Substitutions in a nanobody against a Corynebacterium HIT domain-containing protein

The starting design was a 112-residue nanobody that sat against the loops and helices of a HIT domain-containing protein from Corynebacterium, using all three CDRs and a few framework residues. Every structure and binding outcome described here was a computational prediction, and none came from an assay.

Target sequence: MASVFSKIINGELPARFVYRDETCVAFLSIEPLRYGHTLVVPIEEVDKWTDLDPQTWAHLNEVALEIGGAIKTAFNTPRTGYIIAGFDVPHTHIHLFPTEKMEEYDFAKAFDADNTDDAAMDEAAARIRQHLGCNEEGFREED

Starting nanobody: EVQLVESGGGLVQAGGSLRLSCVASGITKLRYAYAWYRQPPGNERDWVATIIGKWTNYADSVKGRFTVSRDNAKNTLYLQMNSLEPEDTATYYCWDDYHNIWGQGTLVTVSS

Predicted complex (target, then binder):
């Protein structure tokens, strides 16, 4: 059965997309460490990032760099956190989150999925999209 | 290790109600993506309902009659089934979309 992230990519399950291209997507985590916590996910369902095709890996990180910059600016934090863990969902995903303290690197303190503020989540996605120039589906808009 | 155990199935008359439970063990808390499926006798497994965080969605055949919910304190998912019909007879499975794990199933029989 396809991973939960593959189902989000295919439109079977909802998400707040902030970026999309032919290789990957990015959408908000619904268990955020902080509002703005974003997952960068390859469309190809590969469990471990070390098994990715090198070109895909490079592209994911080009996207993560741009999104990471957008997050830092949009949330006015001194850093964007970057984590790959991968023990739960067997589909590679890069965690990017606005951060200002080491203590925030703690998944046990993340919001529960049913205990987030929808308006804050919507606003976070909109801010990131604005900095990336992307529409609500995550596609880059032309000027 | 994460395991799902369904319960609450049984025999019920048409028009009646049942509540199914799915208890998750081997985790400290429920994750955000779960679903209910059912397999009628001699048929393939069909999607029934999904819950992701606060979002829910239902198959057309059960909309308005079935409600999926969660109790994070008990690590339990529920499927409330009202106005049951003989066509709802099936083995009902819960599915953890996050860990890709099925429960063992619970049989619901709806008599006419």
């Amino acid at each position: 059965m396809a991973s939960v992230f593959s189902k989000i990519i295919n439109g079977e399950l909802p998400a707040r997309f902030v970026y999309r291209d032919e290789t990957c997507v990015a959408f908000l985590s619904i268990e955020p460490l902080r509002y703005g916590h974003t997952l960068v996910v390859p469309i190809e369902e590969v469990d471990k990032w070390t098994d990715l095709d090198p070109q895909t890996w490079a592209h994911l990180n080009e996207v993560a760099l741009e999104i990471g910059g957008a997050i830092k600016t949009a949330f006015n934090t001194p850093r964007t956190g970057y984590i790959i863990a991968g023990f739960d969902v067997p589909h590679t995903h890069i965690h990017l989150f606005p951060t200002e303290k080491m203590e925030e690197y703690d998944f046990a303190k993340a919001f529960d999925a049913d205990n987030t503020d929808d308006a804050a989540m919507d606003e976070a996605a909109a801010r990131i999209r604005q900095h990336l120039g992307c529409n609500e589906e995550g596609f880059r808009e032309e000027d | 290790e994460v395991q799902l155990v369904e319960s609450g199935g049984g025999l019920v008359q048409a028009g009646g109600s049942l509540r199914l439970s799915c208890v998750a063990s081997g985790i400290t808390k429920l994750r955000y993506a779960y679903a209910w499926y059912r397999q009628p006798p001699g048929n393939e497994r069909d999607w029934v309902a999904t819950i992701i965080g606060k979002w829910t969605n239902y198959a057309d055949s059960v909309k308005g009659r079935f409600t999926v919910s969660r109790d994070n304190a008990k690590n339990t998912l529920y499927l409330q089934m009202n106005s049951l019909e003989p066509e709802d007879t099936a083995t009902y499975y819960c599915w953890d979309d996050y860990h890709n794990i099925w429960g063992q199933g619970t049989l619901v029989t709806v008599s006419s």

Residues were numbered sequentially along each chain, not by an antibody scheme. The binder's Lys29, Arg31, Lys54 and Arg70 formed salt bridges with acidic target residues, Asn72 hydrogen-bonded to target Asp114, and Asp97 paired with target Lys7. Binder Ile52 and Trp55 lay against target Leu13, Tyr32 against target Ile30, Glu31 and Ala113, and Tyr98 against target Asp88 and Val89. Binder Trp95 and Trp102 touched target Met1.

1. I52Y replaced a CDR2 isoleucine that touched target Leu13. The mutant's predicted binding outperformed that of the starting design, and it became the incumbent, the design on which further substitutions were made. Tyr52 kept Leu13 and also reached target Ile8, Pro14 and Ile30, while binder Tyr32 left its earlier partners for target Val4 and Val89. The larger ring probably covered a hydrophobic patch that isoleucine had only partly reached.

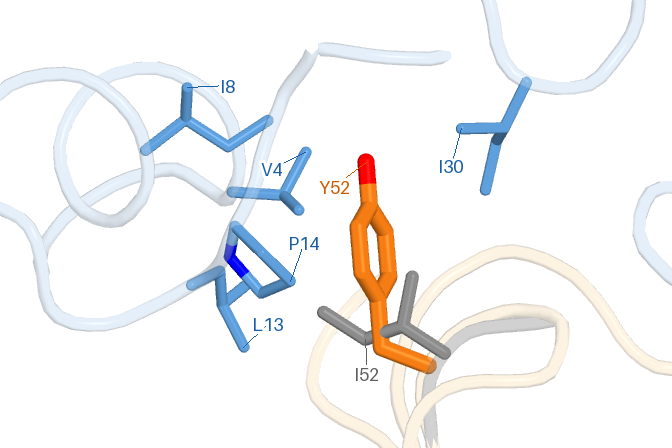
I52Y, with the old side chain in gray, the new one in orange, and target Val4, Ile8, Leu13, Pro14 and Ile30 in blue. The close-ups each come from a single predicted structure, whose polar contacts are dashed; only those that persist from model to model count as bonds in the text.

2. W95R put arginine in place of a CDR3 tryptophan that rested on target Met1. With W95R in place, the target was predicted to be engaged about as well as by the incumbent, which was retained. Arg95 still lay against Met1. Its long aliphatic stem may have been enough for this contact at the end of the target chain.

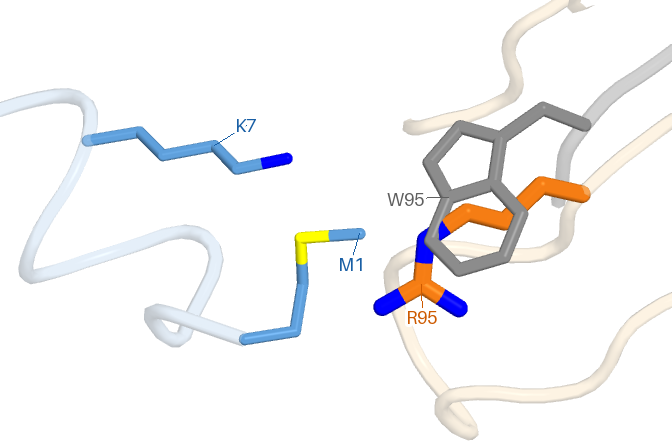
W95R beside target Met1 and Lys7.

3. K54W replaced a CDR2 lysine that touched target Asp114, hydrogen-bonded to the backbone of Thr116 and formed a salt bridge with Asp118. Carrying K54W, the nanobody was predicted to be a far weaker binder than the incumbent. The mutant could not be placed reliably on the target, so its contacts were unknown. A bulky, neutral ring was presumably a poor exchange for a flexible cation beside these aspartates.

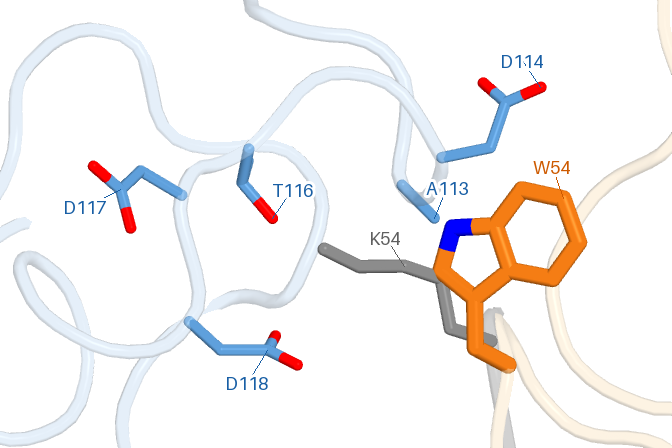
K54W with target Ala113, Asp114, Thr116, Asp117 and Asp118.

4. R31N and Y32I changed neighbours in CDR1, where Arg31 had paired with target Glu31 and Asp88 and Tyr32 had touched target Val4 and Val89. The double mutant underperformed the incumbent in computed binding. Asn31 touched target Phe5 and made hydrogen bonds involving backbone atoms with target Ile30 and Glu31, and binder Leu30 added a backbone hydrogen bond to that glutamate. Ile32 found no stable partner, and binder Tyr52 lost target Pro14. The new hydrogen bonds apparently did not repay the lost salt bridges and packing, though neither substitution could be blamed alone.

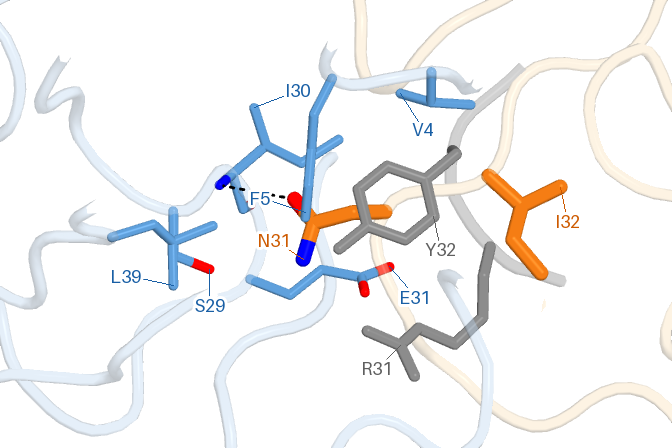
R31N and Y32I, with the old binder laid onto the new pose, near target Val4, Phe5, Ile30 and Glu31.

5. G53M added a side chain at a CDR2 glycine that only grazed target Ile30 and Ala113. With G53M in place, modelled engagement of the target was worse than by the incumbent. Met53 settled against both residues, and binder Lys29 gained a salt bridge with target Glu31. These added contacts did not explain the result, but the loop may have needed a backbone shape that glycine adopts more easily.

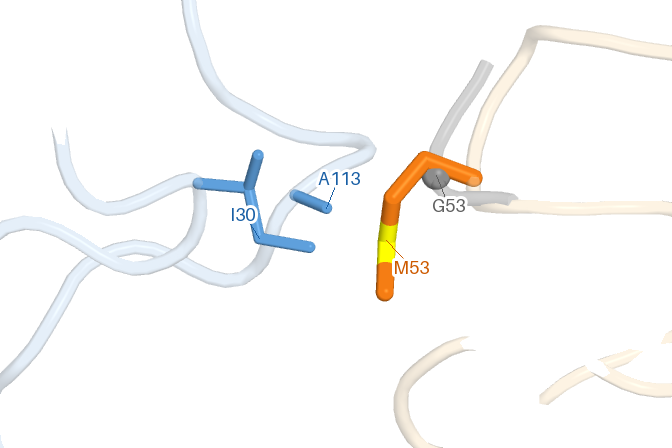
G53M next to target Ile30 and Ala113.

6. Y98L replaced a CDR3 tyrosine that lay against target Asp88 and Val89 and hydrogen-bonded to the Asp88 backbone. Carrying Y98L, the nanobody was expected to bind far more strongly, and it became the new incumbent. Leu98 kept only the contact with Val89, so the gain was not evident from the contacts alone. A compact aliphatic side chain may have fitted the valine better, without pressing a ring against the charged aspartate.

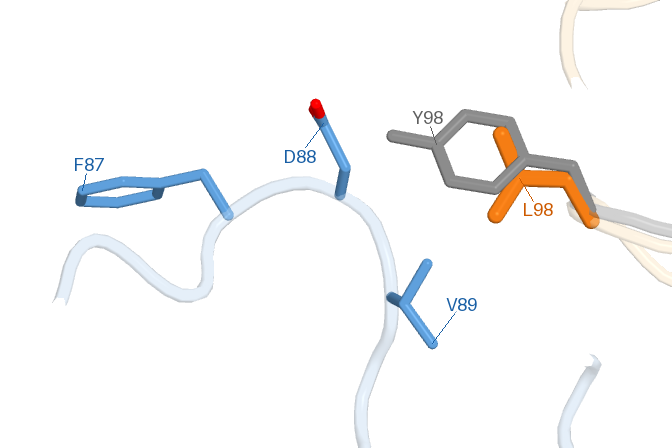
Y98L with target Phe87, Asp88 and Val89.

7. Y32T and N100I altered the CDR1 tyrosine that touched target Val4 and Val89 and a CDR3 asparagine that touched target Met1. The mutant's predicted binding fell far short of the incumbent's. Thr32 made no lasting contact, Ile100 stayed on Met1, and binder Tyr52 picked up Val4. Threonine was probably too short to reach the two valines, although a cost from N100I could not be excluded.

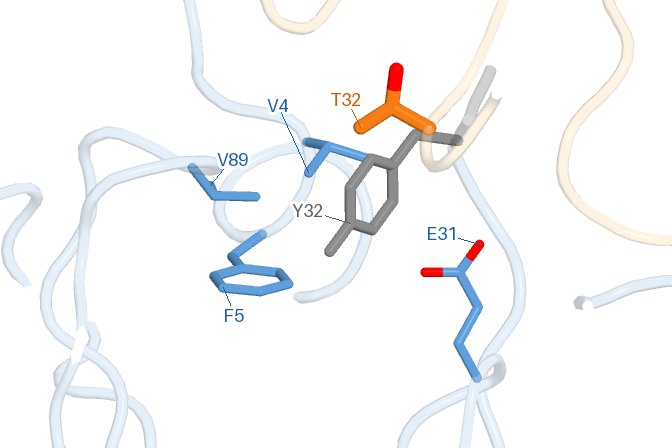
Y32T near target Val4, Phe5, Glu31 and Val89.

8. Y32F and L98E removed the hydroxyl from the tyrosine on target Val4 and Val89 and put an acid in place of the leucine on Val89. With both in place, the target was predicted to be engaged far worse than by the incumbent. Phe32 kept both valines and added target Asp88, and Glu98 touched both valines too. Binder Arg31 gained packing against target Glu31, and binder Tyr52 against target Val4 and Ile8. A carboxylate against nonpolar side chains and near Asp88 was a plausible liability, but its effect was not separated from that of the missing hydroxyl.

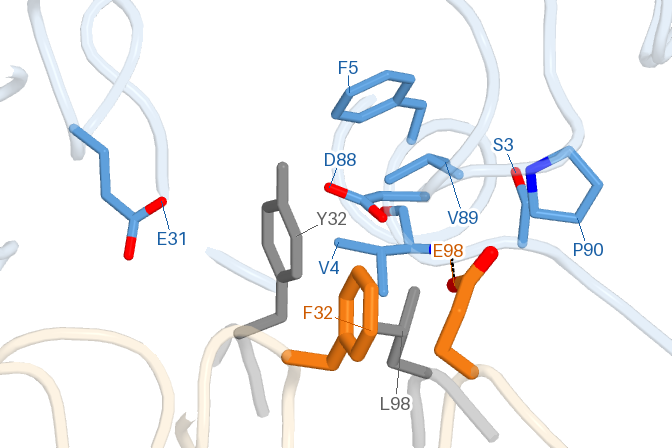
Y32F and L98E among target Val4, Phe5, Glu31, Asp88 and Val89.

9. R31D reversed the charge of the CDR1 arginine that bridged target Glu31 and Asp88. Carrying R31D, the nanobody was computed to be a weaker binder than the incumbent. Both salt bridges disappeared, and Asp31 sat close to the like charge of Glu31. Binder Lys29 gained a bridge to that glutamate and binder Tyr52 touched target Ile8, while binder Asn72 lost its hydrogen bond to target Asp114. Turning attraction into repulsion was the likely cause.

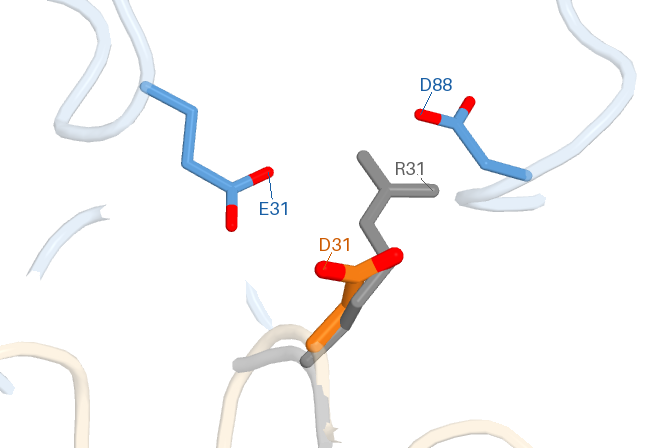
R31D with target Glu31 and Asp88.

10. A33L and W55Y enlarged a CDR1 alanine that just brushed target Leu13 and shrank a CDR2 tryptophan that covered Leu13 and Pro14. This mutant outperformed the incumbent in predicted binding, and both substitutions were carried forward. Leu33 lay against target Lys7 and Leu13, and Tyr55 kept both of the tryptophan's partners. Binder Arg31 added packing against target Asp88, binder Tyr52 traded target Pro14 for Val4, and binder Asp97 kept only its salt bridge to Lys7. Leucine may have filled spare room beside Leu13, but either substitution could have supplied the gain.

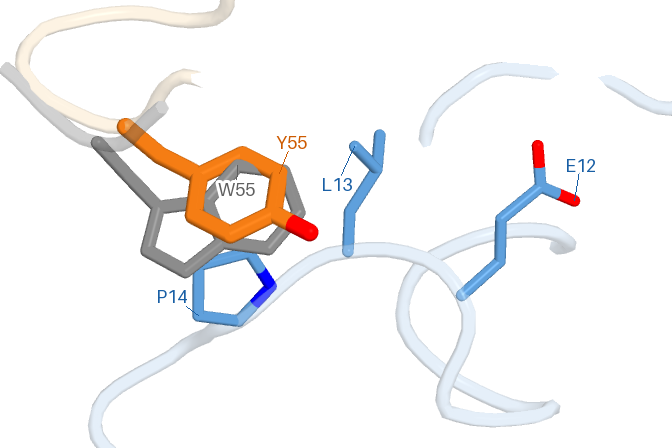
W55Y beside target Glu12, Leu13 and Pro14.

11. L30T replaced a CDR1 leucine that had no persistent contact with the target. With L30T in place, computed engagement was far worse than by the incumbent. Thr30 had no such contact either, but binder Arg31 lost its packing against target Asp88 and binder Tyr32 lost target Val4. Direct contacts did not account for so large a drop. Leu30 may have supported the shape of CDR1 and so positioned its neighbours.

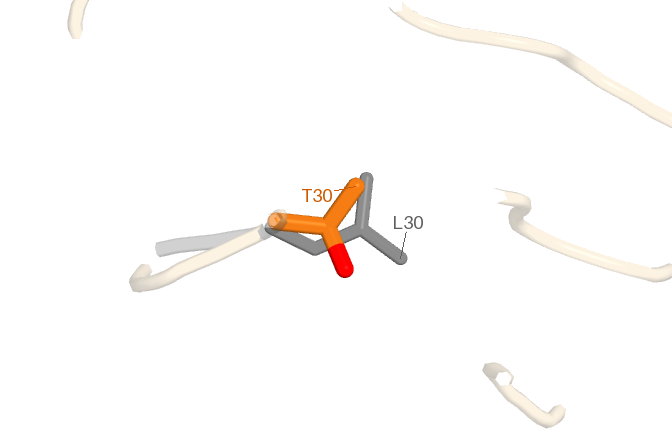
L30T, with no target residue close enough to be drawn.

12. Y55I put a branched aliphatic residue in place of the ring that spanned target Leu13 and Pro14. Carrying Y55I, the nanobody was predicted to bind far more weakly than the incumbent. Ile55 touched only Pro14. Tryptophan and tyrosine had each reached both residues, which suggested that this surface called for a broad aromatic face.

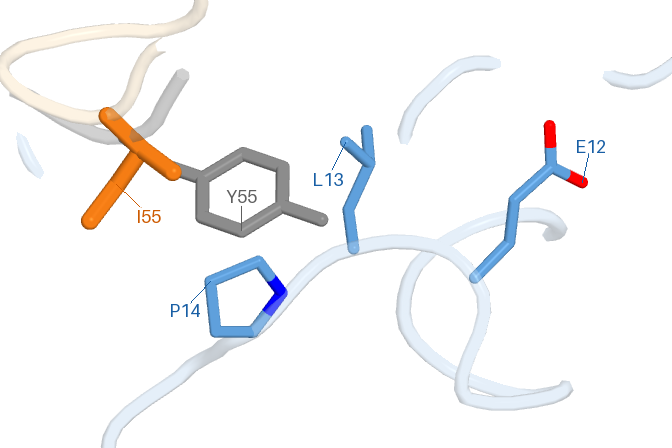
Y55I near target Glu12, Leu13 and Pro14.

13. L33Y and Y52Q changed the leucine on target Lys7 and Leu13 and the tyrosine on target Val4, Leu13 and Ile30. The mutant's modelled binding underperformed the incumbent's by a wide margin. No trustworthy arrangement of the complex emerged, leaving no contacts to interpret. Polar glutamine may have suited the hydrophobic patch poorly, tyrosine may have been too large for position 33, or both.

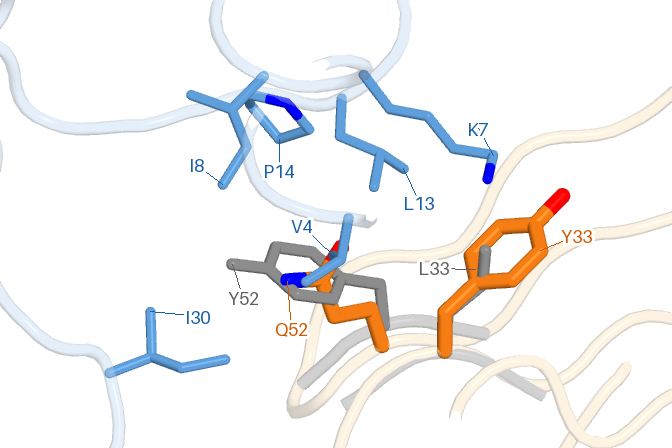
L33Y and Y52Q with target Val4, Lys7, Ile8, Leu13, Pro14 and Ile30.

14. Y55R introduced a long, charged side chain where tyrosine had covered target Leu13 and Pro14. With Y55R in place, the target was expected to be engaged far less well than by the incumbent. Arg55 held only Pro14, and binder Leu33 lost target Lys7. Like isoleucine, arginine missed Leu13, and its charge probably had little to offer two nonpolar residues.

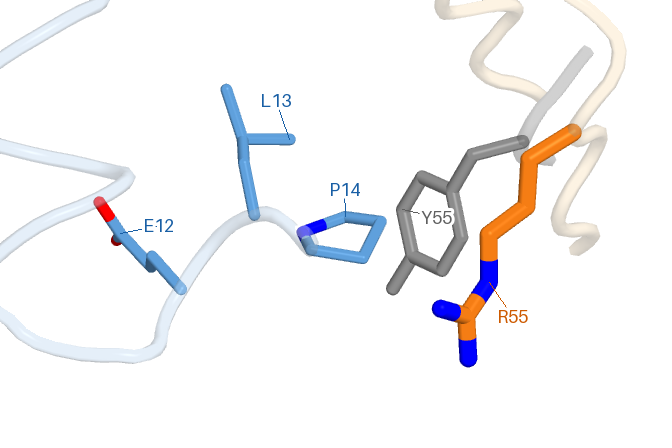
Y55R alongside target Glu12, Leu13 and Pro14.

15. Y55M and D97L replaced the same tyrosine on target Leu13 and Pro14, together with the CDR3 aspartate paired with target Lys7. Carrying both, the nanobody was a weaker predicted binder than the incumbent. Met55 touched only Pro14, and Leu97 had no consistent partner. CDR1 contacts also shifted: Lys29 hydrogen-bonded to the backbone of target Ala110, Arg31 moved its packing from target Asp88 to Glu31, and Tyr32 left both valines for target Ile30. The missing ring and the missing salt bridge could each have contributed.

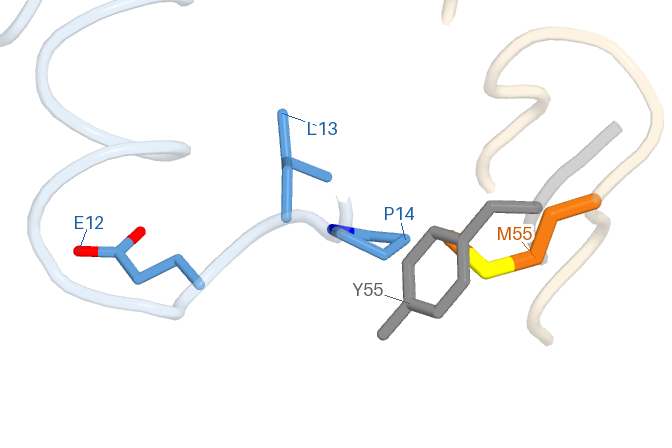
Y55M with target Glu12, Leu13 and Pro14.

16. Y32F and L98F put phenylalanine in place of both the tyrosine on target Val4 and Val89 and the leucine on Val89. The mutant's computed binding fell far below the incumbent's. Phe32 kept only Val89, Phe98 lay against target Asp88 instead of the valine, and binder Arg31 lost its packing against Asp88. As with the original Tyr98, a ring beside this aspartate may have been unfavorable. Y32F was never tried alone, however, so its share remained unknown.

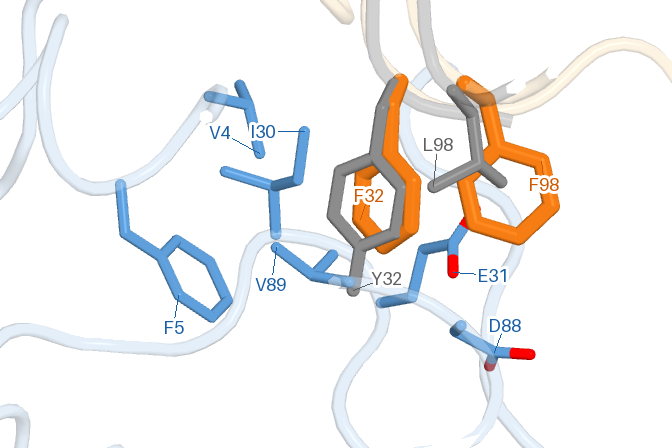
Y32F and L98F among target Val4, Phe5, Ile30, Glu31, Asp88 and Val89.

The best design overall was mutant 10, which carried A33L, I52Y, W55Y and Y98L. It was predicted to bind far better than the starting design, and its interface was modelled with confidence.

Final nanobody: EVQLVESGGGLVQAGGSLRLSCVASGITKLRYLYAWYRQPPGNERDWVATIYGKYTNYADSVKGRFTVSRDNAKNTLYLQMNSLEPEDTATYYCWDDLHNIWGQGTLVTVSS

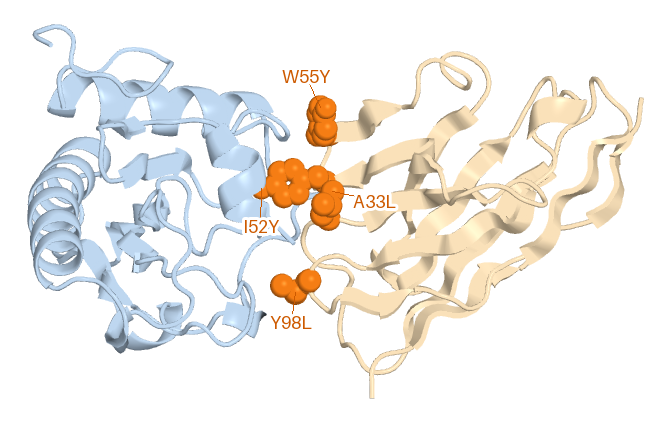
The whole final complex, with the target in pale blue, the binder in pale orange and the side chains that differ from the start as orange spheres.

The predictions favored a binder that covered the hydrophobic surface around target Leu13. That meant tyrosine at binder position 52, reaching target Val4 and Ile30 as well, and an aromatic ring at 55 spanning Leu13 and Pro14. Leucine at 33 joined this patch, though it was only tried together with Tyr55. At target Val89, they favored leucine at binder position 98 over tyrosine, with binder Tyr32 bridging to Val4. Every mutant that changed Tyr32 fared worse, but each also carried a second substitution.

Around this packing, the predictions favored positive side chains at binder positions 31 and 54, the first facing target Glu31 and Asp88 and the second Asp118. Binder Lys29, Arg70 and Asp97 supplied further salt bridges, and position 95 accepted either tryptophan or arginine. The changes to avoid in the binder were an acid at 31, tryptophan at 54, a non-aromatic residue at 55 and, less certainly, glutamate or phenylalanine at 98. The predictions also favored keeping binder Leu30 and Gly53, which made little contact with the target but may have held their loops in shape.